# Reviewing a helical minibinder against ribosomal protein bL21

The binder covers a surface made mostly of β-strands on bL21, a protein of the bacterial large ribosomal subunit. Phenylalanine, isoleucine and leucine side chains give this surface a hydrophobic patch, bordered by polar residues and a lysine-bearing loop. The binder has 67 residues and meets the site with two helices. All structures and binding outcomes here are computational predictions, and none comes from an assay.

Target sequence: MFAILKTGGKQYTVKPGDIIDVEKIEAEKGGTIELKNILAVSDDKKFNIGNPYLDNASVEAEVVDQIRGKKVVVFKRKPKKDYKRKYGHRQYFTKLKVKEIKV

Starting binder sequence: GDYEMKAEIRRQLKFYSSIYNRLGALNFKLEEKAKTSPKAAEASKRVKRKIEIVKDKLVNLIDLLNQ

Co-folded model of the target and the binder:
């Protein structure tokens, strides 16, 4: 049994017990969240596809951690007066443990 | 155009979903027989590999459809 879900503009294929890092979700570490943007679900006998989302499907997950990702630096040709205006942009992720696919 | 591309993706989704479902049903039977048959257990492993290939195709088609 697995689900395909979309969160933070990205697609993830998950099954119960999986640990995934997704685009940041506002939630407390140790809390439980419900992901409702489910594109497809398989129960090992039938593959069900939404249009675009399945109305009666969700994924329950536990928030394991809030993770600070690597710094992403965008650095182009230097401007004439302000060469050192580079800024580090860190990407943040939420580590989830998938608990249940609800259909 | 975009409508025609998505229609083709949906046709492929229906096709590979059918294969996925048939392989799943076959593997369900093979896993039952594998309790007493080493040949069925080996066949189940081969079918599981095919299931993973078809699953990867479905995942990619879903991604293309919902960009």
């Amino acid at each position: 049994m697995f689900a395909i879900l979309k969160t933070g503009g990205k697609q993830y294929t998950v099954k119960p017990g999986d640990i995934i890092d997704v685009e940041k979700i506002e939630a407390e570490k140790g809390g439980t969240i419900e992901l409702k943007n489910i594109l497809a679900v398989s129960d090992d006998k039938k593959f069900n596809i939404g249009n675009p989302y399945l109305d009666n499907a969700s994924v329950e997950a536990e928030v394991v951690d809030q993770i600070r990702g690597k710094k992403v630096v965008v650095f182009k040709r230097k401007p004439k007066k302000d060469y050192k205006r580079k800024y580090g942009h860190r990407q943040y992720f939420t580590k989830l443990k998938v608990k249940e696919i609800k259909v | 155009g975009d409508y025609e591309m998505k229609a083709e993706i949906r046709r492929q989704l229906k096709f590979y979903s059918s294969i996925y479902n048939r392989l799943g049903a076959l593997n369900f039977k093979l896993e039952e027989k594998a309790k007493t048959s080493p040949k069925a257990a080996e066949a189940s492993k081969r079918v599981k590999r095919k299931i993973e290939i078809v699953k990867d195709k479905l995942v990619n088609l879903i991604d293309l459809l919902n960009q």

In the starting model, the binder's first helix sets Leu13, Ser17, Tyr20 and Asn21 against the target, mainly along the stretch from Ser42 to Ile49. Its second helix runs past target Phe2, Ile4, Lys6, Gln11, Leu39 and Phe47. Each round mutates the working design, meaning the best design so far, and is judged against it.

## Round 1: N21K/I62M

Binder Asn21, on the first helix, rests against target Lys46 and hydrogen-bonds to the backbone of target Phe47. Binder Ile62, on the second helix, contacts target Ile4 and Leu39.

The N21K/I62M form of the binder is predicted to grip the target less tightly, and it is set aside. Lys21 loses the hydrogen bond and only grazes target Lys45, while Met62 keeps the isoleucine's partners and adds target Phe47 and Ile49. The lost bond and a positive charge beside the target's lysines plausibly outweigh the wider hydrophobic contact, although the two mutations are not tested separately.

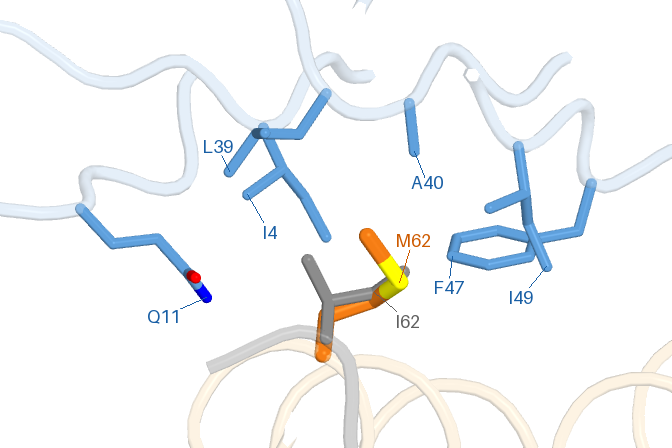
Binder mutation I62M among target Ile4, Leu39, Phe47 and Ile49, with the old side chain in gray, the new one in orange and target residues in blue. In every panel, a dashed line is a polar contact in that particular model; the text counts only contacts that most of the models share.

## Round 2: G24A/I62L

Binder Gly24, on the first helix, makes only glancing contact with Asp44 in the target's loop. Binder Ile62 lies against target Ile4 and Leu39.

G24A/I62L makes predicted binding stronger, and both mutations enter the working design. Ala24 now rests against target Lys45. Leu62 keeps target Ile4 but loses Leu39, and binder Arg10 gives up a hydrogen bond to target Asn51. Alanine favors a helix more than glycine does and offers the loop a methyl group, which may explain the gain, though leucine could also contribute.

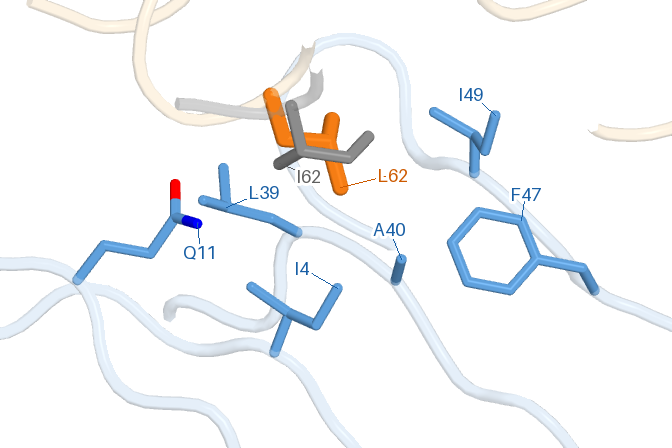
Binder mutation I62L with target Ile4, Leu39, Phe47 and Ile49.

## Round 3: K55L/Q67D

Binder Lys55, on the second helix, lies against the ring of target Phe2. Gln67, the binder's last residue, just brushes target Lys6.

The K55L/Q67D substitution reduces computed affinity for the target and is dropped. Leu55 still meets target Phe2, Asp67 remains at the fringe of target Lys6, and the bond from binder Arg10 to target Asn51 returns. These contacts do not explain the loss.

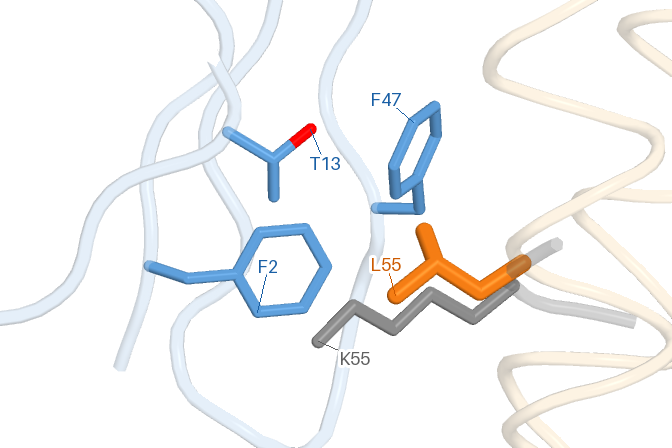
Binder mutation K55L beside target Phe2, Thr13 and Phe47.

## Round 4: L13W/K55F

Binder Leu13, on the first helix, makes a hydrophobic contact with target Ile49, and binder Lys55 leans on target Phe2. Both become aromatic.

On this prediction, L13W/K55F would make binding much weaker, so the working design stands. The binder cannot be placed reliably on the target, leaving no new contacts to interpret. One or both rings may be too bulky for the space between helix and strands.

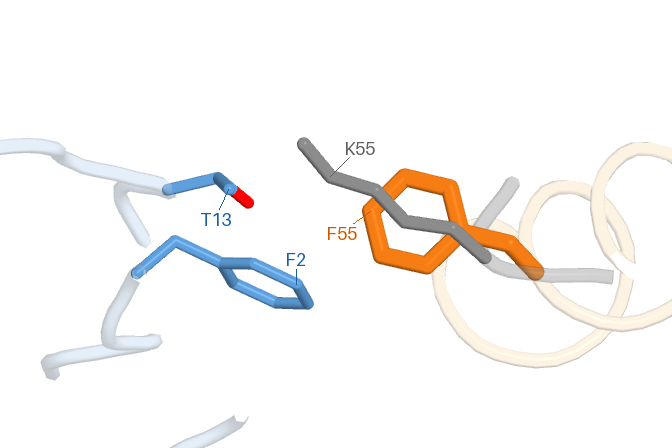
Binder mutation K55F with target Phe2 and Thr13.

## Round 5: F28M/N60D

Binder Phe28, on the first helix, touches Lys45 in the target's loop. Binder Asn60, on the second, has no consistent partner on the target.

The F28M/N60D form is modelled as gripping the target more tightly and becomes the working design. Met28 keeps the contact with target Lys45, and Asp60 stays out of the interface, so the contacts offer no clear cause. A flexible methionine may fit the loop better, or added negative charge may suit a site with several lysines.

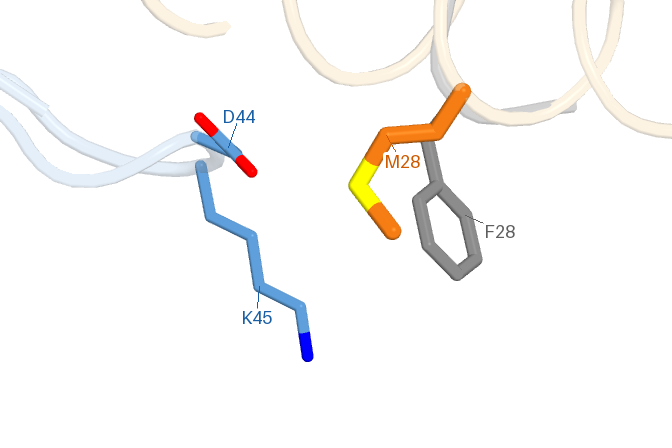
Binder mutation F28M next to target Asp44 and Lys45.

## Round 6: N21D/D63E

Binder Asn21 contacts target Lys46 and hydrogen-bonds to the backbone of target Phe47. On the second helix, binder Asp63 makes a backbone hydrogen bond with target Gln11.

N21D/D63E makes computed binding stronger, and both mutations are carried forward. Asp21 and Glu63 preserve those interactions, and binder Ser17 regains the contact with target Phe47 that it has in the starting model. Aspartate has nearly the shape of asparagine, so it may hold the same geometry while adding attraction to the target's nearby lysines. That reading agrees with the N21K round, but a contribution from Glu63 cannot be excluded.

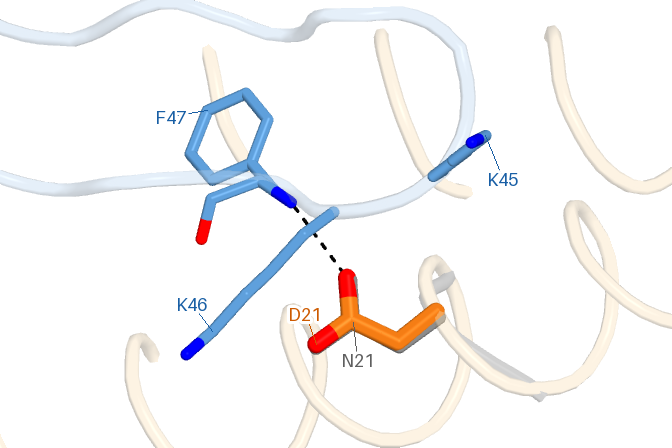
Binder mutation N21D with target Lys45, Lys46 and Phe47.

## Round 7: S18G/K39R

Binder Ser18 is on the first helix and Lys39 is near the start of the second. Neither keeps in regular contact with the target.

The S18G/K39R substitution is roughly neutral for predicted affinity and is not kept. Gly18 and Arg39 also stay clear of the target, and any cost of putting glycine in the helix does not show in this pair.

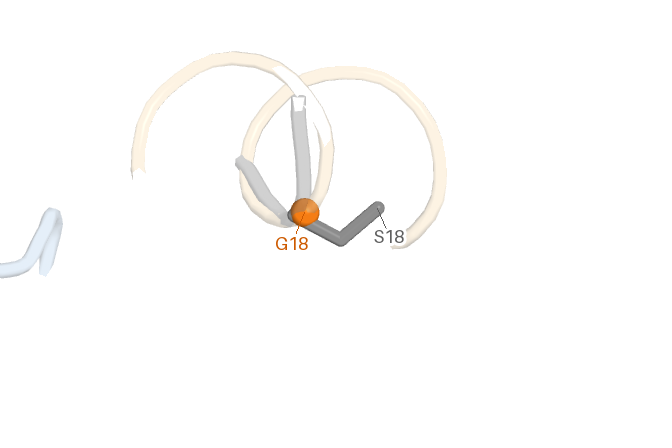
Binder mutation S18G, with no target residue near enough to draw.

## Round 8: K39R/D56N

Binder Lys39 and Asp56 both belong to the second helix, and neither has a lasting partner on the target.

On this prediction, K39R/D56N would make binding little different, and the working design is unchanged. Neither new residue engages the target. Removing a negative charge here has no evident cost, which suggests that any benefit from acidic residues depends on where they sit.

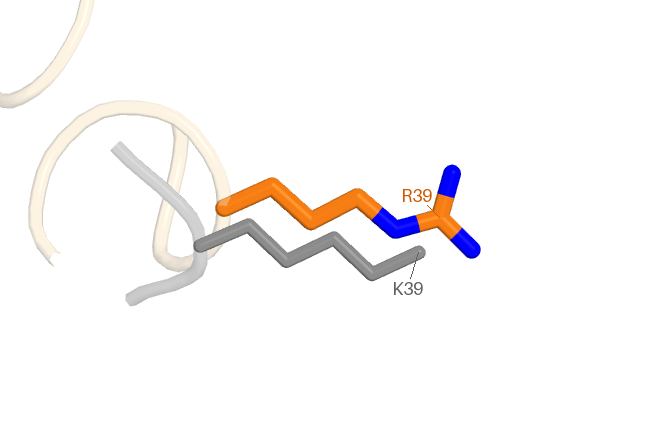
Binder mutation K39R, with no target residue in drawing range.

## Round 9: R10W/L13H

In the working design, binder Arg10 has no persistent contact with the target. One helical turn along, binder Leu13 rests on target Ile49.

The R10W/L13H form is expected to grip the target far less tightly and is discarded. The binder takes up a different pose, in which neither Trp10 nor His13 holds on to the target. Replacing leucine with a polar ring probably removes a hydrophobic anchor, although the tryptophan may share responsibility.

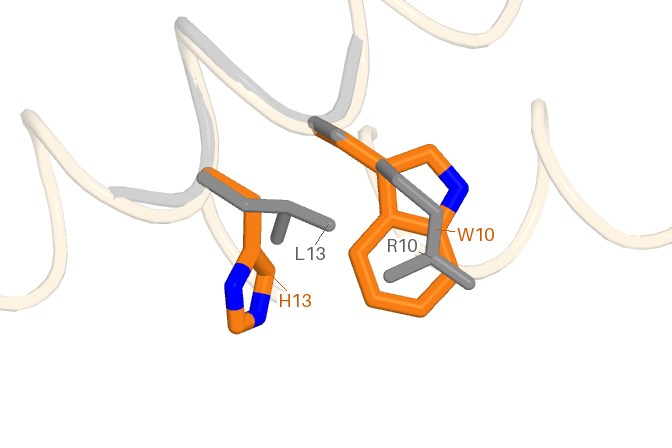
Binder mutations L13H and R10W, with the old binder laid onto the new pose and no target residue close enough to draw.

## Round 10: R10V/L13Y

The same binder positions receive different side chains: valine replaces the unengaged Arg10, and tyrosine replaces Leu13, the partner of target Ile49.

R10V/L13Y makes predicted binding much weaker and is not kept. No dependable binding arrangement emerges. Tryptophan, histidine and tyrosine at binder position 13 all accompany large losses, suggesting that this spot suits a compact aliphatic side chain better than a ring. Each comes with a second mutation, however, so this remains an inference.

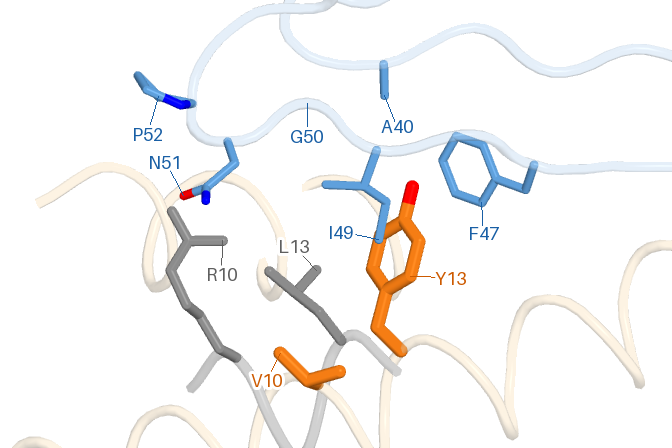
Binder mutations L13Y and R10V with target Phe47, Ile49, Asn51 and Pro52.

## Round 11: D2E/P38G

Binder Asp2 and Pro38 lie at the beginnings of the first and second helices, both outside the interface.

The D2E/P38G substitution is about neutral with respect to modelled affinity, so the working design stays. Glu2 and Gly38 find no target partners either, which probably explains the lack of effect.

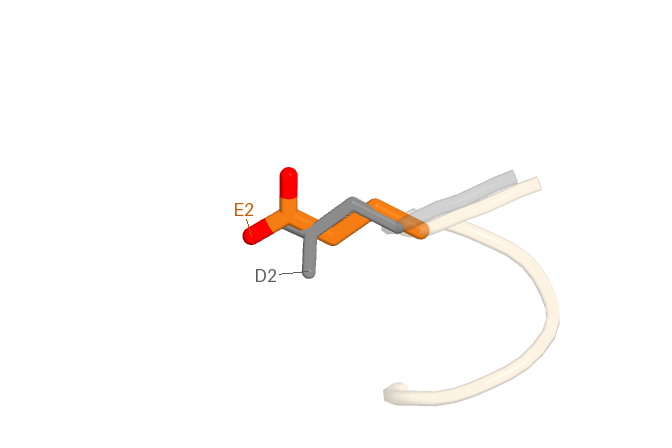
Binder mutation D2E, with no target residue close enough to appear.

## Round 12: E42R/D56N

Binder Glu42 and Asp56 are acidic residues on the second helix, neither in sustained contact with the target.

On this prediction, E42R/D56N would leave binding about the same, and the pair is not adopted. Arg42 and Asn56 remain outside the interface. The binder becomes appreciably more positive, so overall charge alone seems a poor guide to this site.

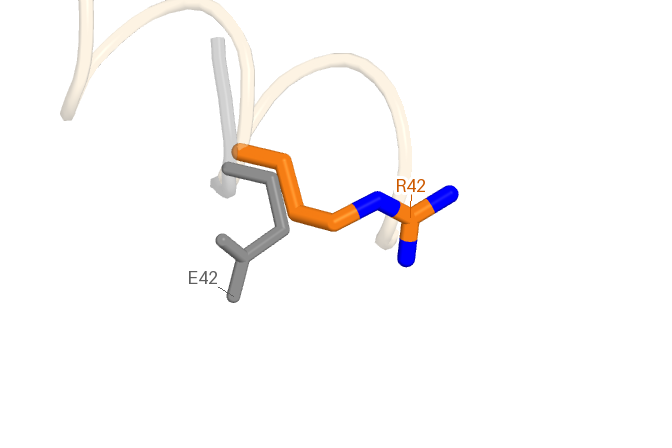
Binder mutation E42R, with no target residue near enough to show.

## Round 13: Y20F/K55R

Binder Tyr20 nestles among target Phe2, Ser42, Lys46 and Phe47 and hydrogen-bonds to that serine. Binder Lys55 also touches target Phe2.

The Y20F/K55R form is predicted to grip the target far less tightly and is rejected. Phe20 keeps the tyrosine's neighbors but loses the hydrogen bond, while Arg55 still meets target Phe2. The missing hydroxyl is the likeliest cause, since it may leave target Ser42 covered but without its polar partner. Arginine could also contribute, as the other replacements of binder Lys55 accompany losses too.

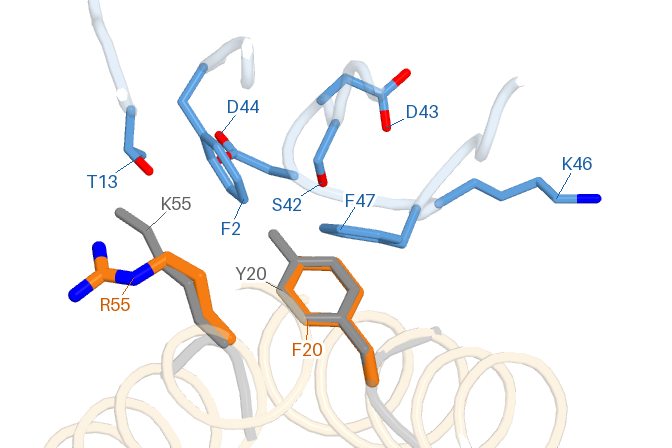
Binder mutations Y20F and K55R with target Phe2, Ser42, Lys46 and Phe47.

## Round 14: S17T/M28Y

On the binder's first helix, Ser17 sits against target Phe47 and Met28 against target Lys45.

S17T/M28Y makes expected binding essentially no different, and neither mutation is retained. Thr17 and Tyr28 keep the same partners. There appears to be room for an extra methyl group at position 17, and a ring at position 28 can presumably lie along the target's lysine much as methionine does.

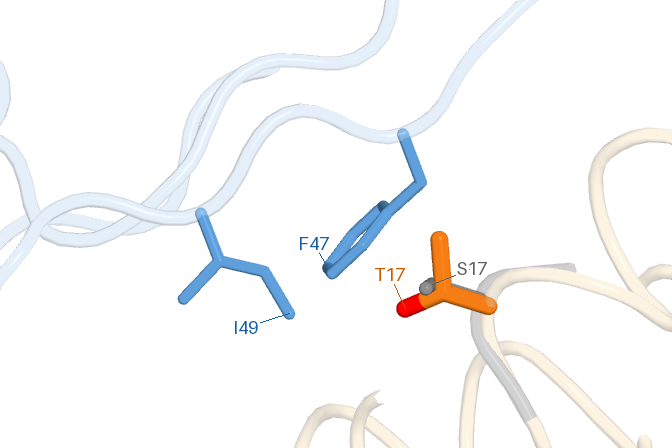
Binder mutation S17T beside target Phe47 and Ile49.

## Round 15: S17A/D21E

Binder Ser17 touches target Phe47. Binder Asp21 hydrogen-bonds to the backbone of that same residue and rests against target Lys46.

The S17A/D21E substitution sharply reduces predicted affinity and is dropped. Ala17 and Glu21 maintain these interactions, but binder Ala24 loses touch with target Lys45. Glutamate carries the same charge as aspartate on a longer chain, so keeping the hydrogen bond may push the helix and the target's loop apart. Loss of the serine hydroxyl is another possible cause.

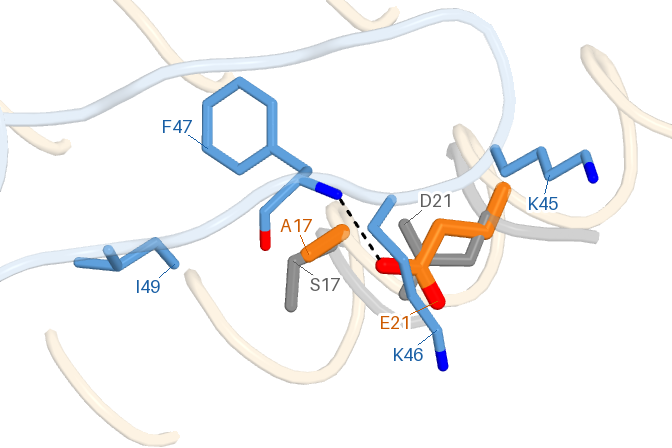
Binder mutations D21E and S17A with target Lys45, Lys46, Phe47 and Ile49.

## Round 16: M28Y/V59F

Binder Met28 contacts target Lys45. On the second helix, binder Val59 touches target Ile4 and makes a backbone hydrogen bond with target Gln11.

The M28Y/V59F form is computed to grip the target about as tightly, leaving the working design in place. Tyr28 stays on target Lys45. Phe59 keeps the hydrogen bond and spreads across target Ile4, Gln11, Tyr12 and Thr13. This part of the surface seems open enough to accept a ring, but the broader contact brings no evident gain.

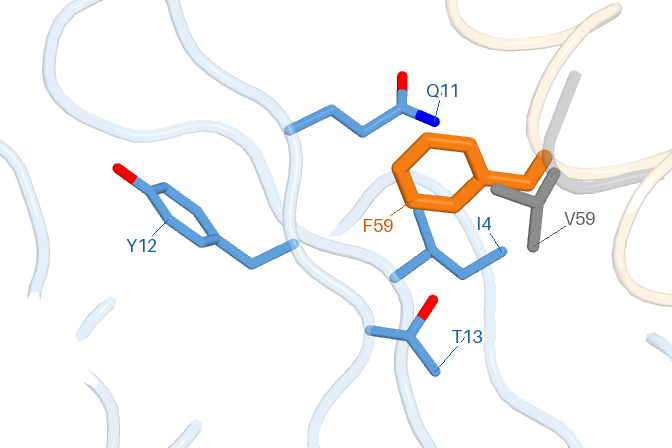
Binder mutation V59F with target Ile4, Gln11, Tyr12 and Thr13.

## Round 17: M28W/V59I

Binder Met28, beside target Lys45, becomes tryptophan. Binder Val59, which meets target Ile4 and bonds to target Gln11, becomes isoleucine.

M28W/V59I makes little difference to modelled binding and is not carried forward. Trp28 still lies against target Lys45, while Ile59 trades target Ile4 for Thr13 and retains the backbone bond. Both positions appear to accept varied hydrophobic shapes, and a backbone bond need not depend on a particular side chain.

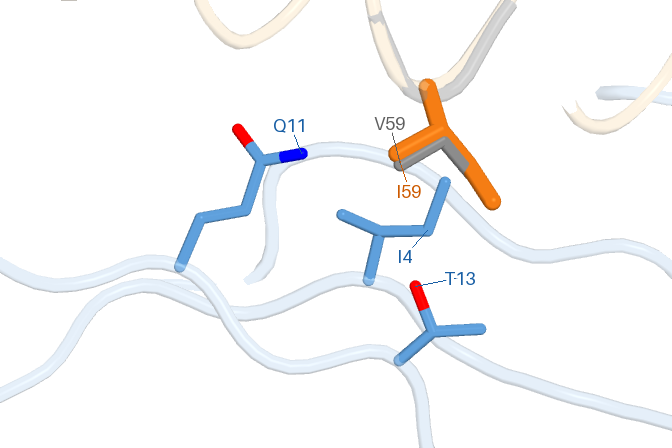
Binder mutation V59I with target Ile4, Gln11 and Thr13.

## Round 18: L58I/L62P

Binder Leu58 and Leu62 lie a turn apart on the second helix. In the working design both press against target Phe47, and Leu62 also reaches target Ile4.

The L58I/L62P substitution greatly reduces expected affinity and is discarded. The binder's placement becomes too uncertain to assign contacts. Proline lacks the backbone NH needed for helical hydrogen bonding and probably distorts the helix over the hydrophobic patch. Any separate effect of the β-branched Ile58 is hidden.

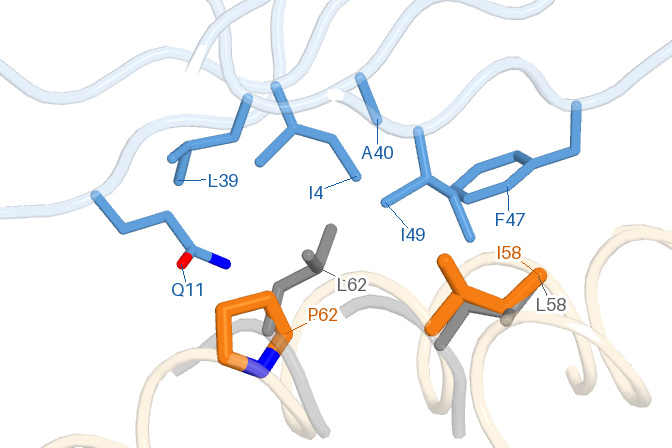
Binder mutations L62P and L58I, with the variant laid onto the earlier design's pose beside target Ile4, Leu39, Phe47 and Ile49.

## Round 19: R10D/K55P

Binder Arg10 has no regular target partner, whereas binder Lys55 lies against target Phe2 from within the second helix.

On this prediction, R10D/K55P would make binding much weaker, and the working design is kept. The variant yields no trustworthy pose. A proline disrupting the interface helix is again a likely cause, though Asp10 may contribute, since every variant that replaces Arg10 fares badly.

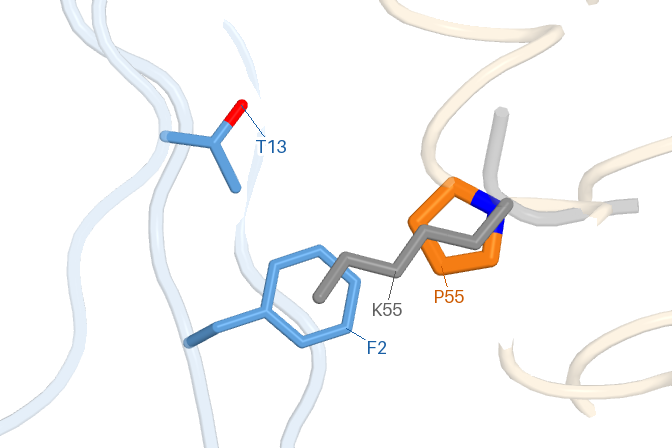
Binder mutation K55P, with the variant laid onto the earlier design's pose beside target Phe2 and Thr13.

## The resulting design: N21D/G24A/F28M/N60D/I62L/D63E

The best design overall is the one formed in round 6, which combines G24A/I62L, F28M/N60D and N21D/D63E. Its predicted binding is far stronger than that of the starting design, and its interface is modelled with confidence.

Final binder sequence: GDYEMKAEIRRQLKFYSSIYDRLAALNMKLEEKAKTSPKAAEASKRVKRKIEIVKDKLVDLLELLNQ

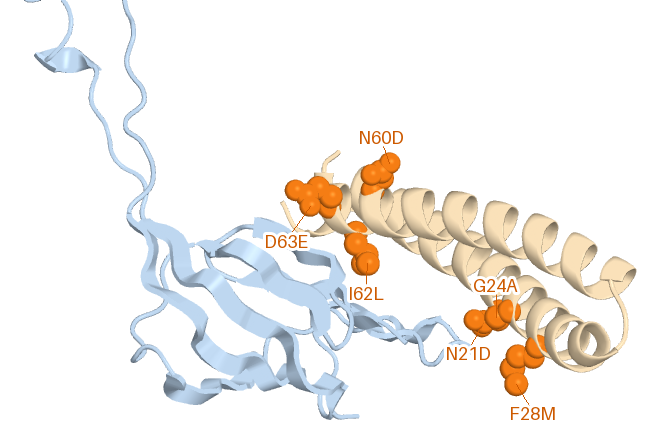
The whole final complex, with the target in pale blue, the binder in pale orange and side chains that differ from the start as orange spheres.

## What this target wants from a binder

On the binder's first helix, the predictions favor leucine at position 13 against target Ile49, and a small residue such as serine or threonine at 17 against target Phe47. They favor tyrosine at 20, with its ring among target Phe2, Lys46 and Phe47 and its hydroxyl available to target Ser42. Position 21 does best with a short hydrogen-bonding side chain, apparently aspartate, that reaches the target's Phe47 backbone beside Lys46. Alanine at 24 and methionine at 28 cover target Lys45, with tyrosine or tryptophan also tolerated at 28.

On the second helix, the favored arrangement has leucines at 58 and 62 over the hydrophobic patch formed by target Phe47 and Ile4. Lysine is the safest choice at 55, against target Phe2, while position 59 accepts valine, isoleucine or phenylalanine. Backbone hydrogen bonds link binder residues 59 and 63 to target Gln11 and binder Asn66 to target Lys6, so the shape of this helix probably matters along with its side chains.

The predictions argue against rings at binder position 13, removal of the Tyr20 hydroxyl, lysine or glutamate at 21, and proline in the binding stretch of the second helix. The mutations tried at binder positions 2, 18, 38, 39, 42 and 56, outside the interface, change little. Because all mutations come in pairs, each single-residue preference is an inference. Together they suggest that predicted affinity depends more on well-fitted side chains and well-placed hydrogen bonds than on covering more of the target.